User: The target is quinol monooxygenase YgiN from Hyphomicrobiales, possibly just one domain of it: MSDQITPITFALIVRIPAEGVADFRAYEDAVLALLPEFNGRLERRLRNSDGTMEVHIVSFASEAAFQSYRNDPRRTAQAWLLERSSAKLELLPMMDV

The starting nanobody, numbered sequentially rather than by an antibody scheme: QVQLQESGGGLVQPGGSLRLSCAASGSSVSIILLGWYRQAPGKQRELVAAIISTGSTGYADSVKGRFTISRDNAKNTVYLQMNSLKPEDTAVYYCTAISSSERKLYWGQGTQVTVSS

The two are predicted to dock like this:
Amino acid sequence: MSDQITPITFALIVRIPAEGVADFRAYEDAVLALLPEFNGRLERRLRNSDGTMEVHIVSFASEAAFQSYRNDPRRTAQAWLLERSSAKLELLPMMDV
Amino acid sequence: QVQLQESGGGLVQPGGSLRLSCAASGSSVSIILLGWYRQAPGKQRELVAAIISTGSTGYADSVKGRFTISRDNAKNTVYLQMNSLKPEDTAVYYCTAISSSERKLYWGQGTQVTVSS
């Protein structure tokens, strides 16, 4: 079982069809609004020039905090936006070097 | 800051209609989503209907064709017209606003809708 007090960092890589960009942005704004309640931090939010890719660097105080965020009903209620956007997401554990 | 005031809930017979209203007030903020979610006892909060900033709307499959969301920009108010109500629509309905400029999710107090014969 992961160390509950060890901070963790993720890179989220997002590819978004052009017609889905507005839905994806609404989704991310809704779910990122919840991060502070879970001691999560949005370290960077990067977007390519045509808006079809984003890279987010997010951190949490622990694995337990991350799982609580992922499973929060207010966050999961926004899934319809993500589904409608057709965005492809990849969440990668990362560490400082 | 955004303040949300819901109205229009109540008790209604199956097949009846209700119109929910939510007036948004407060400081000027960038709102990316405004709409209605609901929560029945023992269930998770779910989308009912929402308008995003592009004007696009989303509806839960269970309410399509029966519910209509609309917005009055002059009154800064969103409406949910609920027709052909069923007992399964019984829930607390929450007005919801998402502010992108504040990265903040606002919920109203909730208004009870009860559909019972």

Reply: All structures and binding outcomes here are computed, and none has experimental support.

User: The first design makes L33S in CDR1 and K104F in CDR3. Leu33 grazes the target's Trp80 and Leu81, and Lys104 its Ala33. Is the pair affinity-enhancing, affinity-reducing or affinity-neutral?

Reply: Strongly affinity-reducing, by prediction, and no reliable pose emerges. Serine may leave a hydrophobic patch uncovered, but either mutation could be responsible. The starting design remains the baseline.

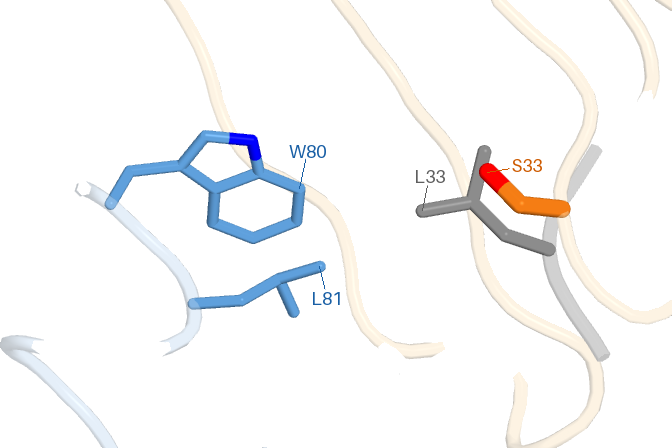
L33S beside target Trp80 and Leu81, with the old side chain gray, the new one orange and target residues blue, as in all close-ups. Dashes in these pictures mark polar contacts in a single prediction; a bond that most other predictions lack is treated as absent in the text.

User: Should G58S with K104P go into affinity maturation? Gly58 in CDR2 lightly touches the target's Trp80 and Arg84, while Lys104 skims its Ala33.

Reply: No, the pair is predicted to undermine binding badly. The complex cannot be placed with confidence. Proline restricts the backbone and might distort CDR3, though its effect is not separated from the serine's.

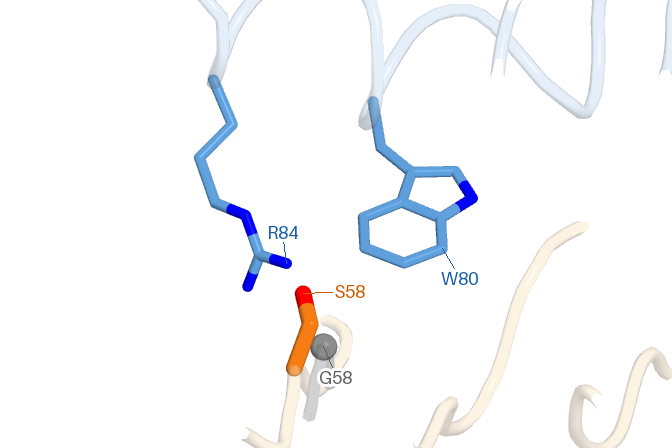
G58S, overlaid on the baseline pose, with target Trp80 and Arg84.

User: Ile32 in CDR1 rests on the target's Ala26 and Asp29, and Ile98 in CDR3 on its Asp29 and Ala30. Would swapping the baseline for I32L with I98R improve our hit?

Reply: No, it is a large predicted setback, with no dependable pose. Arginine could in principle pair with Asp29, but it may be too long and polar for this helix face. Leucine's different branching could also matter.

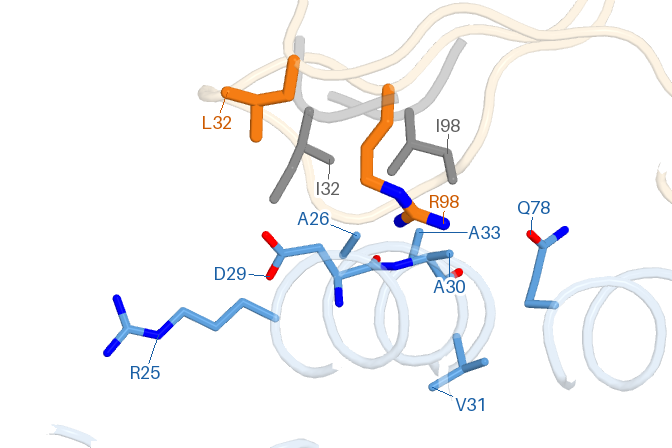
I32L and I98R, overlaid on the baseline pose, near target Ala26, Asp29 and Ala30.

User: With T57I and L105M, is binding tightened or loosened? Thr57 in CDR2 makes a backbone hydrogen bond to the target's Arg84, and Leu105 in CDR3 lies against its Leu34.

Reply: Tightened, by the look of the model, so both mutations enter the baseline. Ile57 keeps the bond, which needs no particular side chain. Met105 lies against the target's Ala30 and Gln78 instead, and binder Arg103 gains packing on target Asp29 and Leu32. Flexible methionine may let CDR3 settle better, but neither mutation is tested alone.

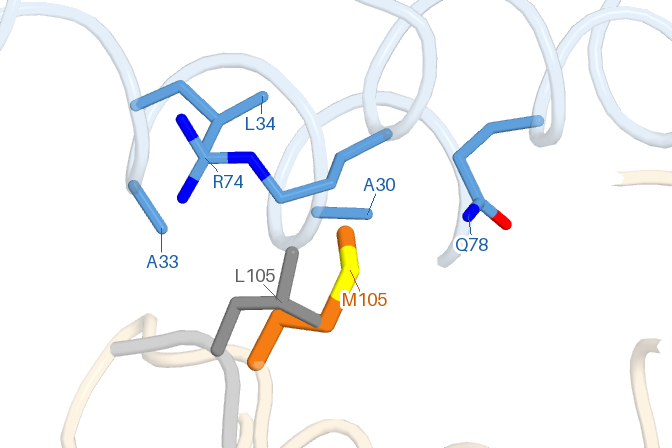
L105M among target Ala30, Leu34 and Gln78.

User: Does A50V with M105W weaken or strengthen the association? Ala50 in CDR2 sits against the target's Trp80, and Met105 against its Ala30 and Gln78.

Reply: It weakens it sharply in the prediction, leaving no credible pose. Both mutations add bulk where the surfaces already meet, so crowding at either site is plausible.

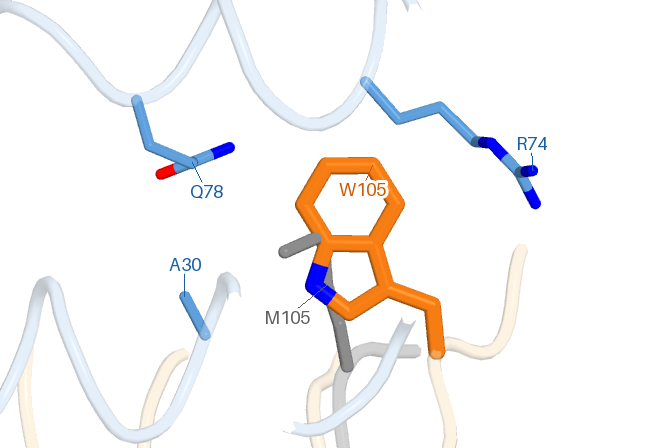
M105W with target Ala30, Arg74 and Gln78.

User: In this baseline, Leu33 packs against the target's Trp80 and Leu81. How would you categorise L33F?

Reply: Affinity-neutral, as modelled, so the baseline keeps leucine. Phe33 only brushes the target's Gln78 and Trp80. Binder Ile52 picks up target Ala26 as Ile32 loses it, and Arg103 loses its packing on target Asp29 and Leu32. The ring seems to be tolerated by rearranging contacts, without improving the fit.

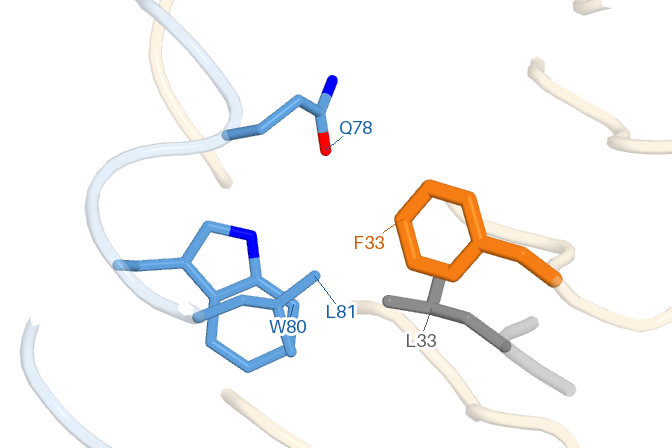
L33F beside target Gln78, Trp80 and Leu81.

User: Do I32T and I57T belong in affinity maturation? Ile32 contacts the target's Ala26, and the backbone of Ile57 bonds to its Arg84.

Reply: They are optional, since predicted binding is about the same, and the baseline stands. Thr32 hydrogen-bonds to the target's Asp29, while Thr57 only skims its Trp80 and Arg84. Binder Leu47 and Ile52 gain packing, whereas Leu33 and Tyr37 lose some. The gains and losses may simply cancel.

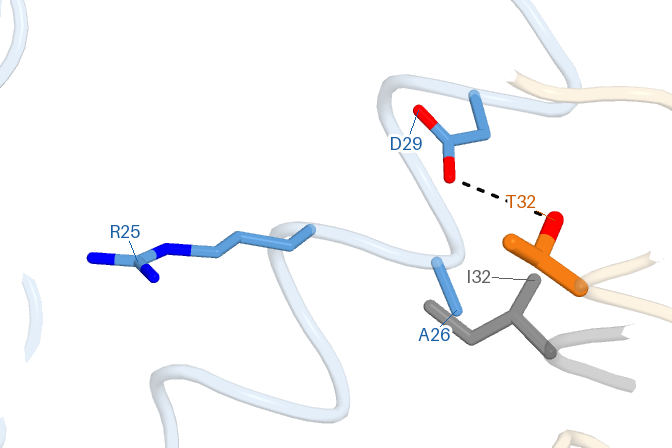
I32T near target Arg25, Ala26 and Asp29.

User: Would replacing the baseline with I98D improve the hit? Ile98 still lies on the target's Asp29 and Ala30.

Reply: No, the model shows a severe setback and finds no trustworthy pose. Aspartate removes a hydrophobic contact and puts a negative charge next to Asp29. Repulsion and the cost of burying that charge probably both contribute.

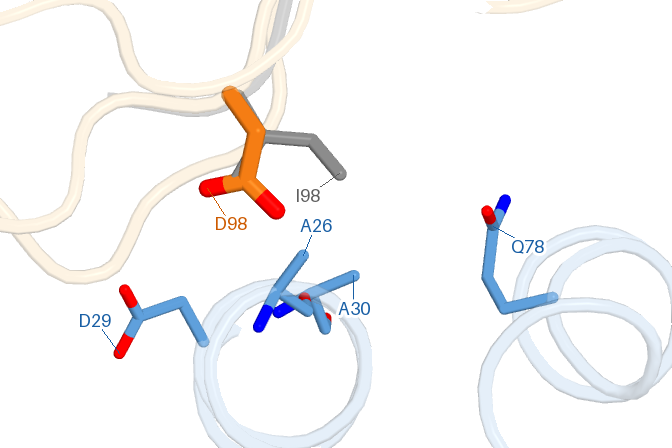
I98D, overlaid on the baseline pose, near target Ala26, Asp29 and Ala30.

User: Ser56 in CDR2 hydrogen-bonds to the target's Arg84. Does S56T tighten or loosen binding?

Reply: It loosens it, going by the prediction. Thr56 rests against Arg84 without the hydrogen bond, and the backbone bond from binder Ile57 disappears too. Threonine still has a hydroxyl, but its extra methyl group probably upsets the geometry of both bonds.

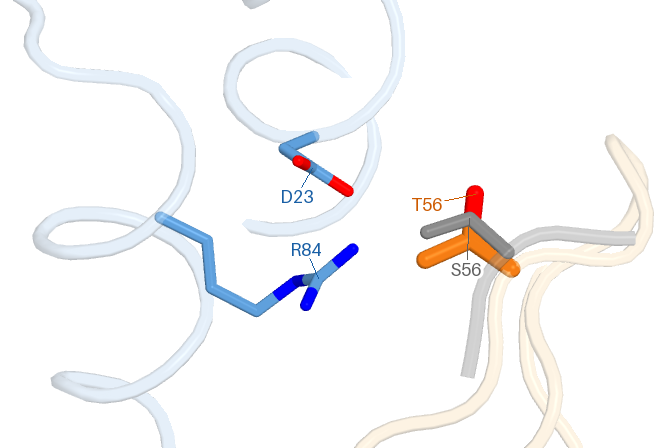
S56T with target Asp23 and Arg84.

User: S56Y changes the same serine that bonds to the target's Arg84. Is the association weaker or stronger?

Reply: It is predicted to be far weaker, with no convincing pose. Tyrosine carries its hydroxyl much farther from the backbone, on a large ring. Together with the threonine result, this suggests that the site needs a very small polar side chain, so Ser56 stays.

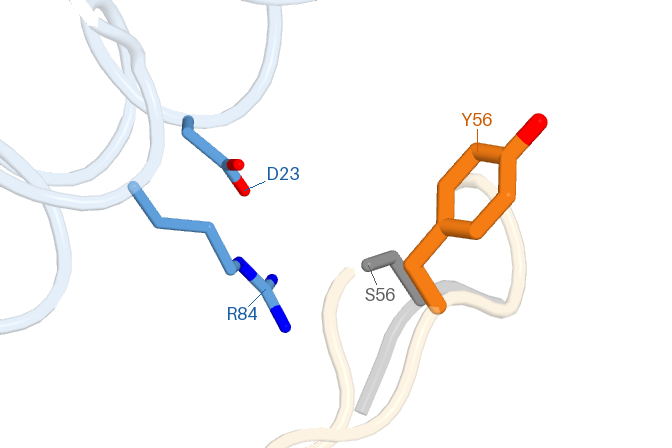
S56Y, overlaid on the baseline pose, with target Asp23 and Arg84.

User: How would you classify I32D with R103E? Ile32 touches the target's Ala26. Arg103 in CDR3 lies along its Asp29, Leu32 and Ala33, forming a salt bridge with Asp29 while sitting near its positively charged Arg45.

Reply: Strongly affinity-reducing in the model, which yields no reliable pose. Glutamate might suit Arg45, but it sacrifices the salt bridge, and both mutations bring negative charge toward Asp29. That echoes I98D, although the blame cannot be divided here.

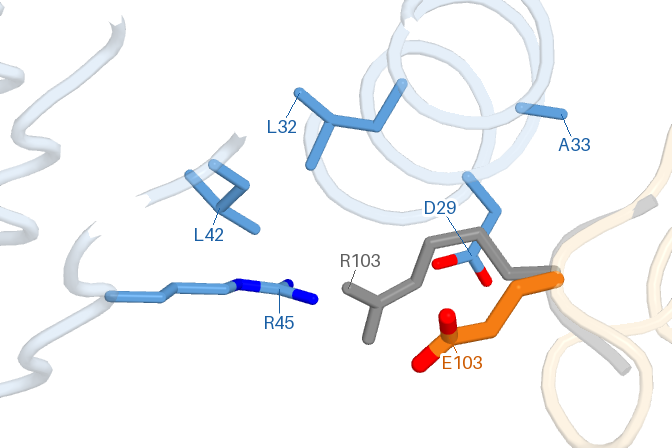
R103E, overlaid on the baseline pose, near target Asp29, Leu32 and Arg45.

User: Should G58H go into the maturation round? Gly58 makes only glancing contact with the target's Trp80 and Arg84.

Reply: Yes, it is predicted to boost binding, and it joins the baseline. His58 packs against both residues, probably because its flat ring fills space that glycine leaves empty. Binder Ile98 also gains target Ala26, while Arg103 loses its packing on target Leu32, and Trp107 on target Arg74.

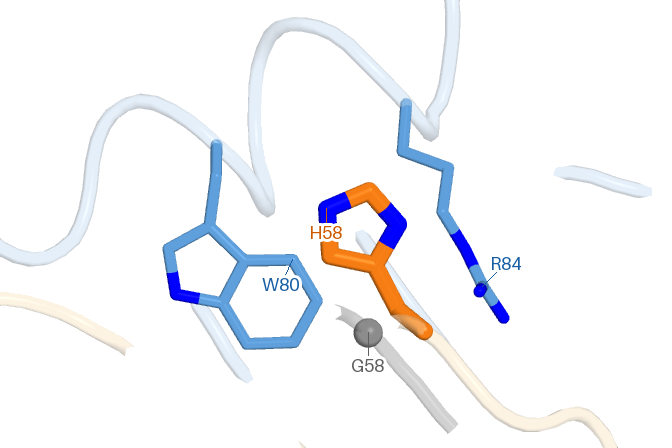
G58H beside target Trp80 and Arg84.

User: Would S28V with I98V be an improvement on this baseline? Ser28 in CDR1 has no lasting contact with the target, and Ile98 now sits on the target's Ala26 and Asp29.

Reply: No, it is a major predicted setback. The pose shifts, with Val98 on the target's Asp29 and Ala30 and Val28 still making no lasting contact. Binder Ile32 loses target Arg25, and Leu33 loses target Trp80 and Leu81. Since those losses fall in CDR1, Val28 may disturb that loop, but this pair cannot establish it.

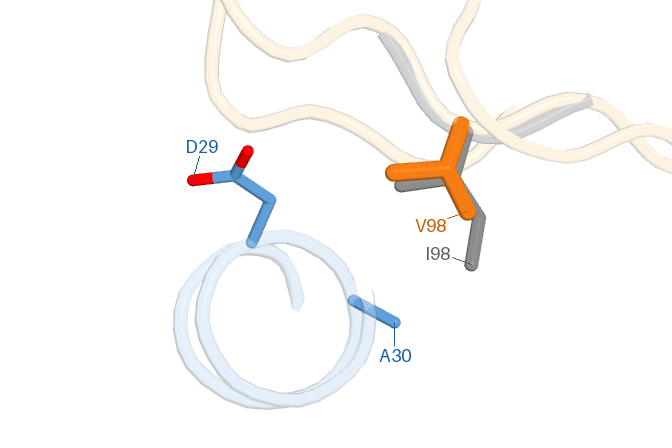
I98V with target Asp29 and Ala30, the old binder overlaid on the new pose.

User: Ser100 in CDR3 just grazes the target's Asp29. With S100A, is binding tighter or looser?

Reply: Looser, as computed, so serine stays. Ala100 grazes Asp29 in the same way, and the contacts do not explain the decline. The hydroxyl may help to shape the loop.

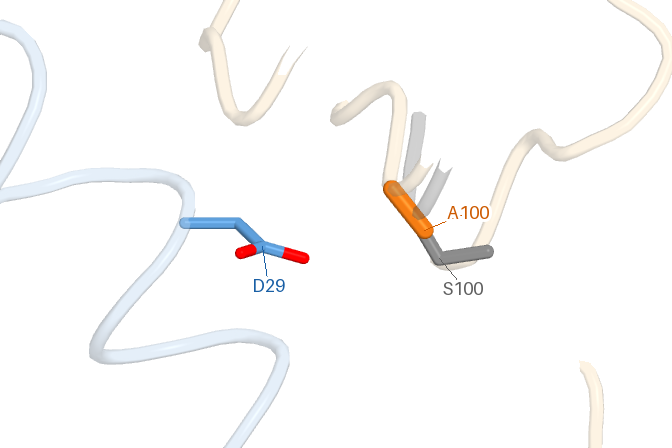
S100A near target Asp29.

User: Does I32T on its own strengthen or weaken the association? Ile32 now covers the target's Ala22, Arg25 and Ala26.

Reply: The prediction is that it weakens it. Thr32 keeps Ala26 and hydrogen-bonds to the target's Asp29, but the pose shifts. Binder Ile52 gains packing, while Leu33 loses target Trp80 and Leu81, and Tyr37 loses its packing on target Gln78. The new bond apparently fails to repay the lost contacts. The earlier neutral result had a different baseline and included I57T.

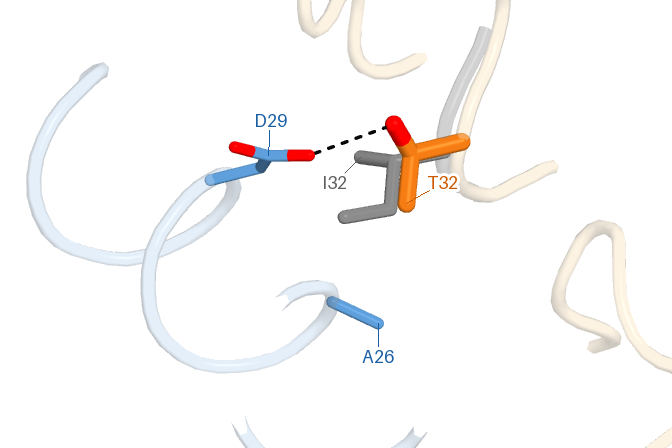
I32T with target Ala26 and Asp29, the old binder overlaid on the new pose.

User: Is A50W with R103Q affinity-enhancing, reducing or neutral? Ala50 meets the target's Trp80, and Arg103 lies against its Asp29 and like-charged Arg45.

Reply: Markedly affinity-reducing by prediction, without a dependable pose. Tryptophan may not fit where alanine already reaches Trp80. Glutamine avoids repulsion from Arg45 but gives up the attraction to Asp29, so either change could be the cause.

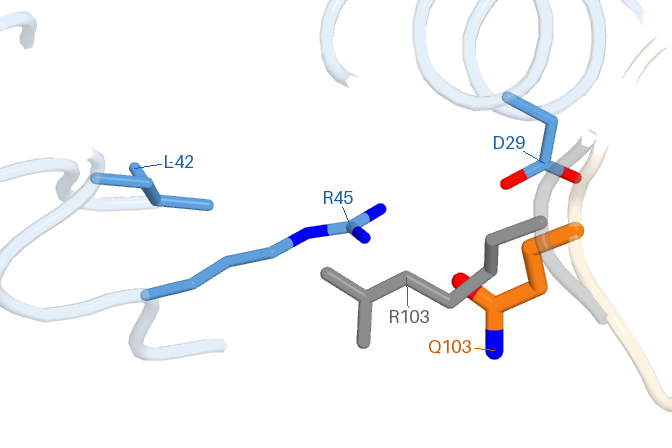
R103Q, overlaid on the baseline pose, near target Asp29, Leu42 and Arg45.

User: Should S99F with R103L go forward into maturation? Ser99 in CDR3 skims the target's Asp29, and Arg103 contacts its Asp29 and Arg45.

Reply: No, modelled binding suffers greatly and the pose is unresolved. Two hydrophobic side chains probably make poor neighbours for these charged residues. Every design replacing Arg103 has fared badly, although each carries a second mutation.

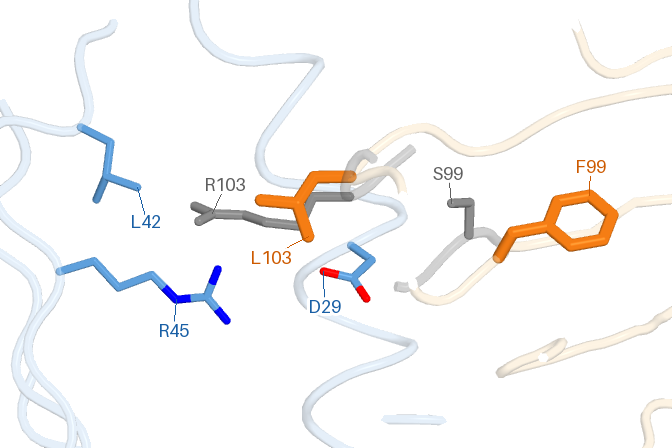
R103L and S99F, overlaid on the baseline pose, near target Asp29, Leu42 and Arg45.

User: Would swapping the baseline for I52T with I98V improve the hit? Ile52 in CDR2 lightly touches the target's Ala22, Asp23, Trp80, Leu81 and Arg84, and Ile98 rests on its Ala26 and Asp29.

Reply: Yes, it is a predicted improvement, and both mutations enter the baseline. Thr52 makes only light contacts, and Val98 sits on the target's Asp29 and Ala30. Binder Thr54 gains target Ala22, Ser56 bonds to target Asp23, and Arg103 regains target Leu32. In exchange, Leu33 loses target Trp80, and Tyr37 loses its bond to Trp80 and its packing on target Gln78.

The smaller threonine may let CDR2 move closer, though neither mutation is isolated. Valine at 98 is evidently workable, which casts more suspicion on S28V earlier.

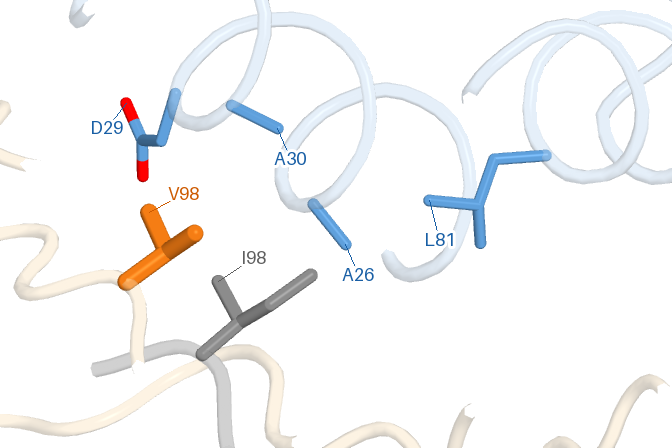
I98V among target Ala26, Asp29, Ala30 and Leu81.

User: Do L33I and S100A together tighten or loosen binding? Leu33 packs against the target's Leu81, and Ser100 brushes its Asp29.

Reply: They loosen it in the model, so neither is kept. Ile33 reaches the target's Ala26 as well as Leu81, and Ala100 presses on Asp29. Binder Ile32 trades target Arg25 for Asp29, and Thr52 gains target Trp80, but Thr54 loses target Ala22 and Val98 loses Asp29. S100A is unfavourable alone, so it may account for the decline.

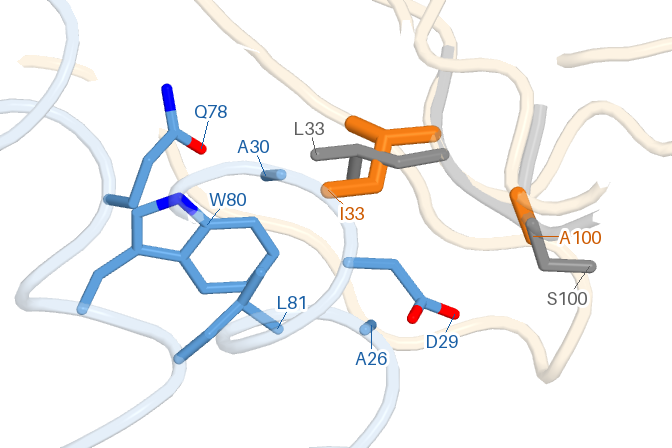
L33I and S100A near target Ala26, Asp29 and Leu81.

User: Which design is best overall, and what does this target want from a binder?

Reply: The best carries I52T, T57I, G58H, I98V and L105M: QVQLQESGGGLVQPGGSLRLSCAASGSSVSIILLGWYRQAPGKQRELVAAITSTGSIHYADSVKGRFTISRDNAKNTVYLQMNSLKPEDTAVYYCTAVSSSERKMYWGQGTQVTVSS

Its predicted binding is far better than that of the starting design, with moderate confidence in the interface.

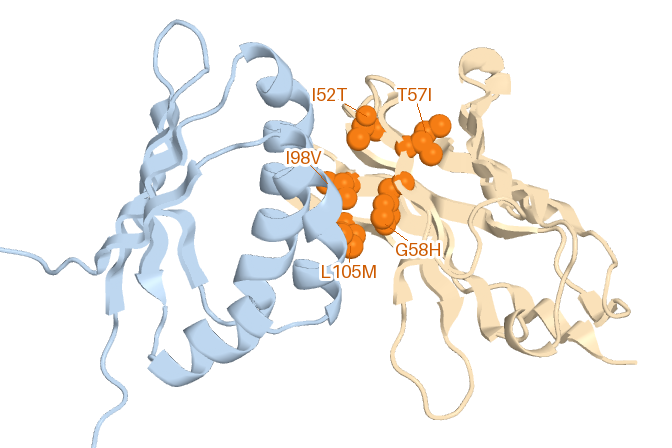
The final complex, with the target pale blue, the binder pale orange and side chains that differ from the start as orange spheres.

The predictions favor compact hydrophobic side chains against the target's helices: binder Ile32 on Arg25 and Ala26, Val98 on Asp29 and Ala30, and Leu33 on Leu81. The target's Trp80 is well served by a small Ala50 and the ring of His58. In the binder's framework, Tyr37 and Leu47 cover target Ala77, Tyr37 bonds to target Gln78, and Trp107 meets target Arg74.

Among the binder's polar residues, they favor Ser56 for hydrogen bonds to target Asp23 and Arg84, with Thr54 nearby on target Ala22. Ser100 is worth keeping, as is, less certainly, Arg103 against target Leu32 and Leu42.

They argue against negative charge near the target's Asp29 and against enlarging binder Ser56. Extra bulk at binder position 50, tryptophan at 105 and replacements for Lys104 also look risky, though that evidence comes only from paired mutations.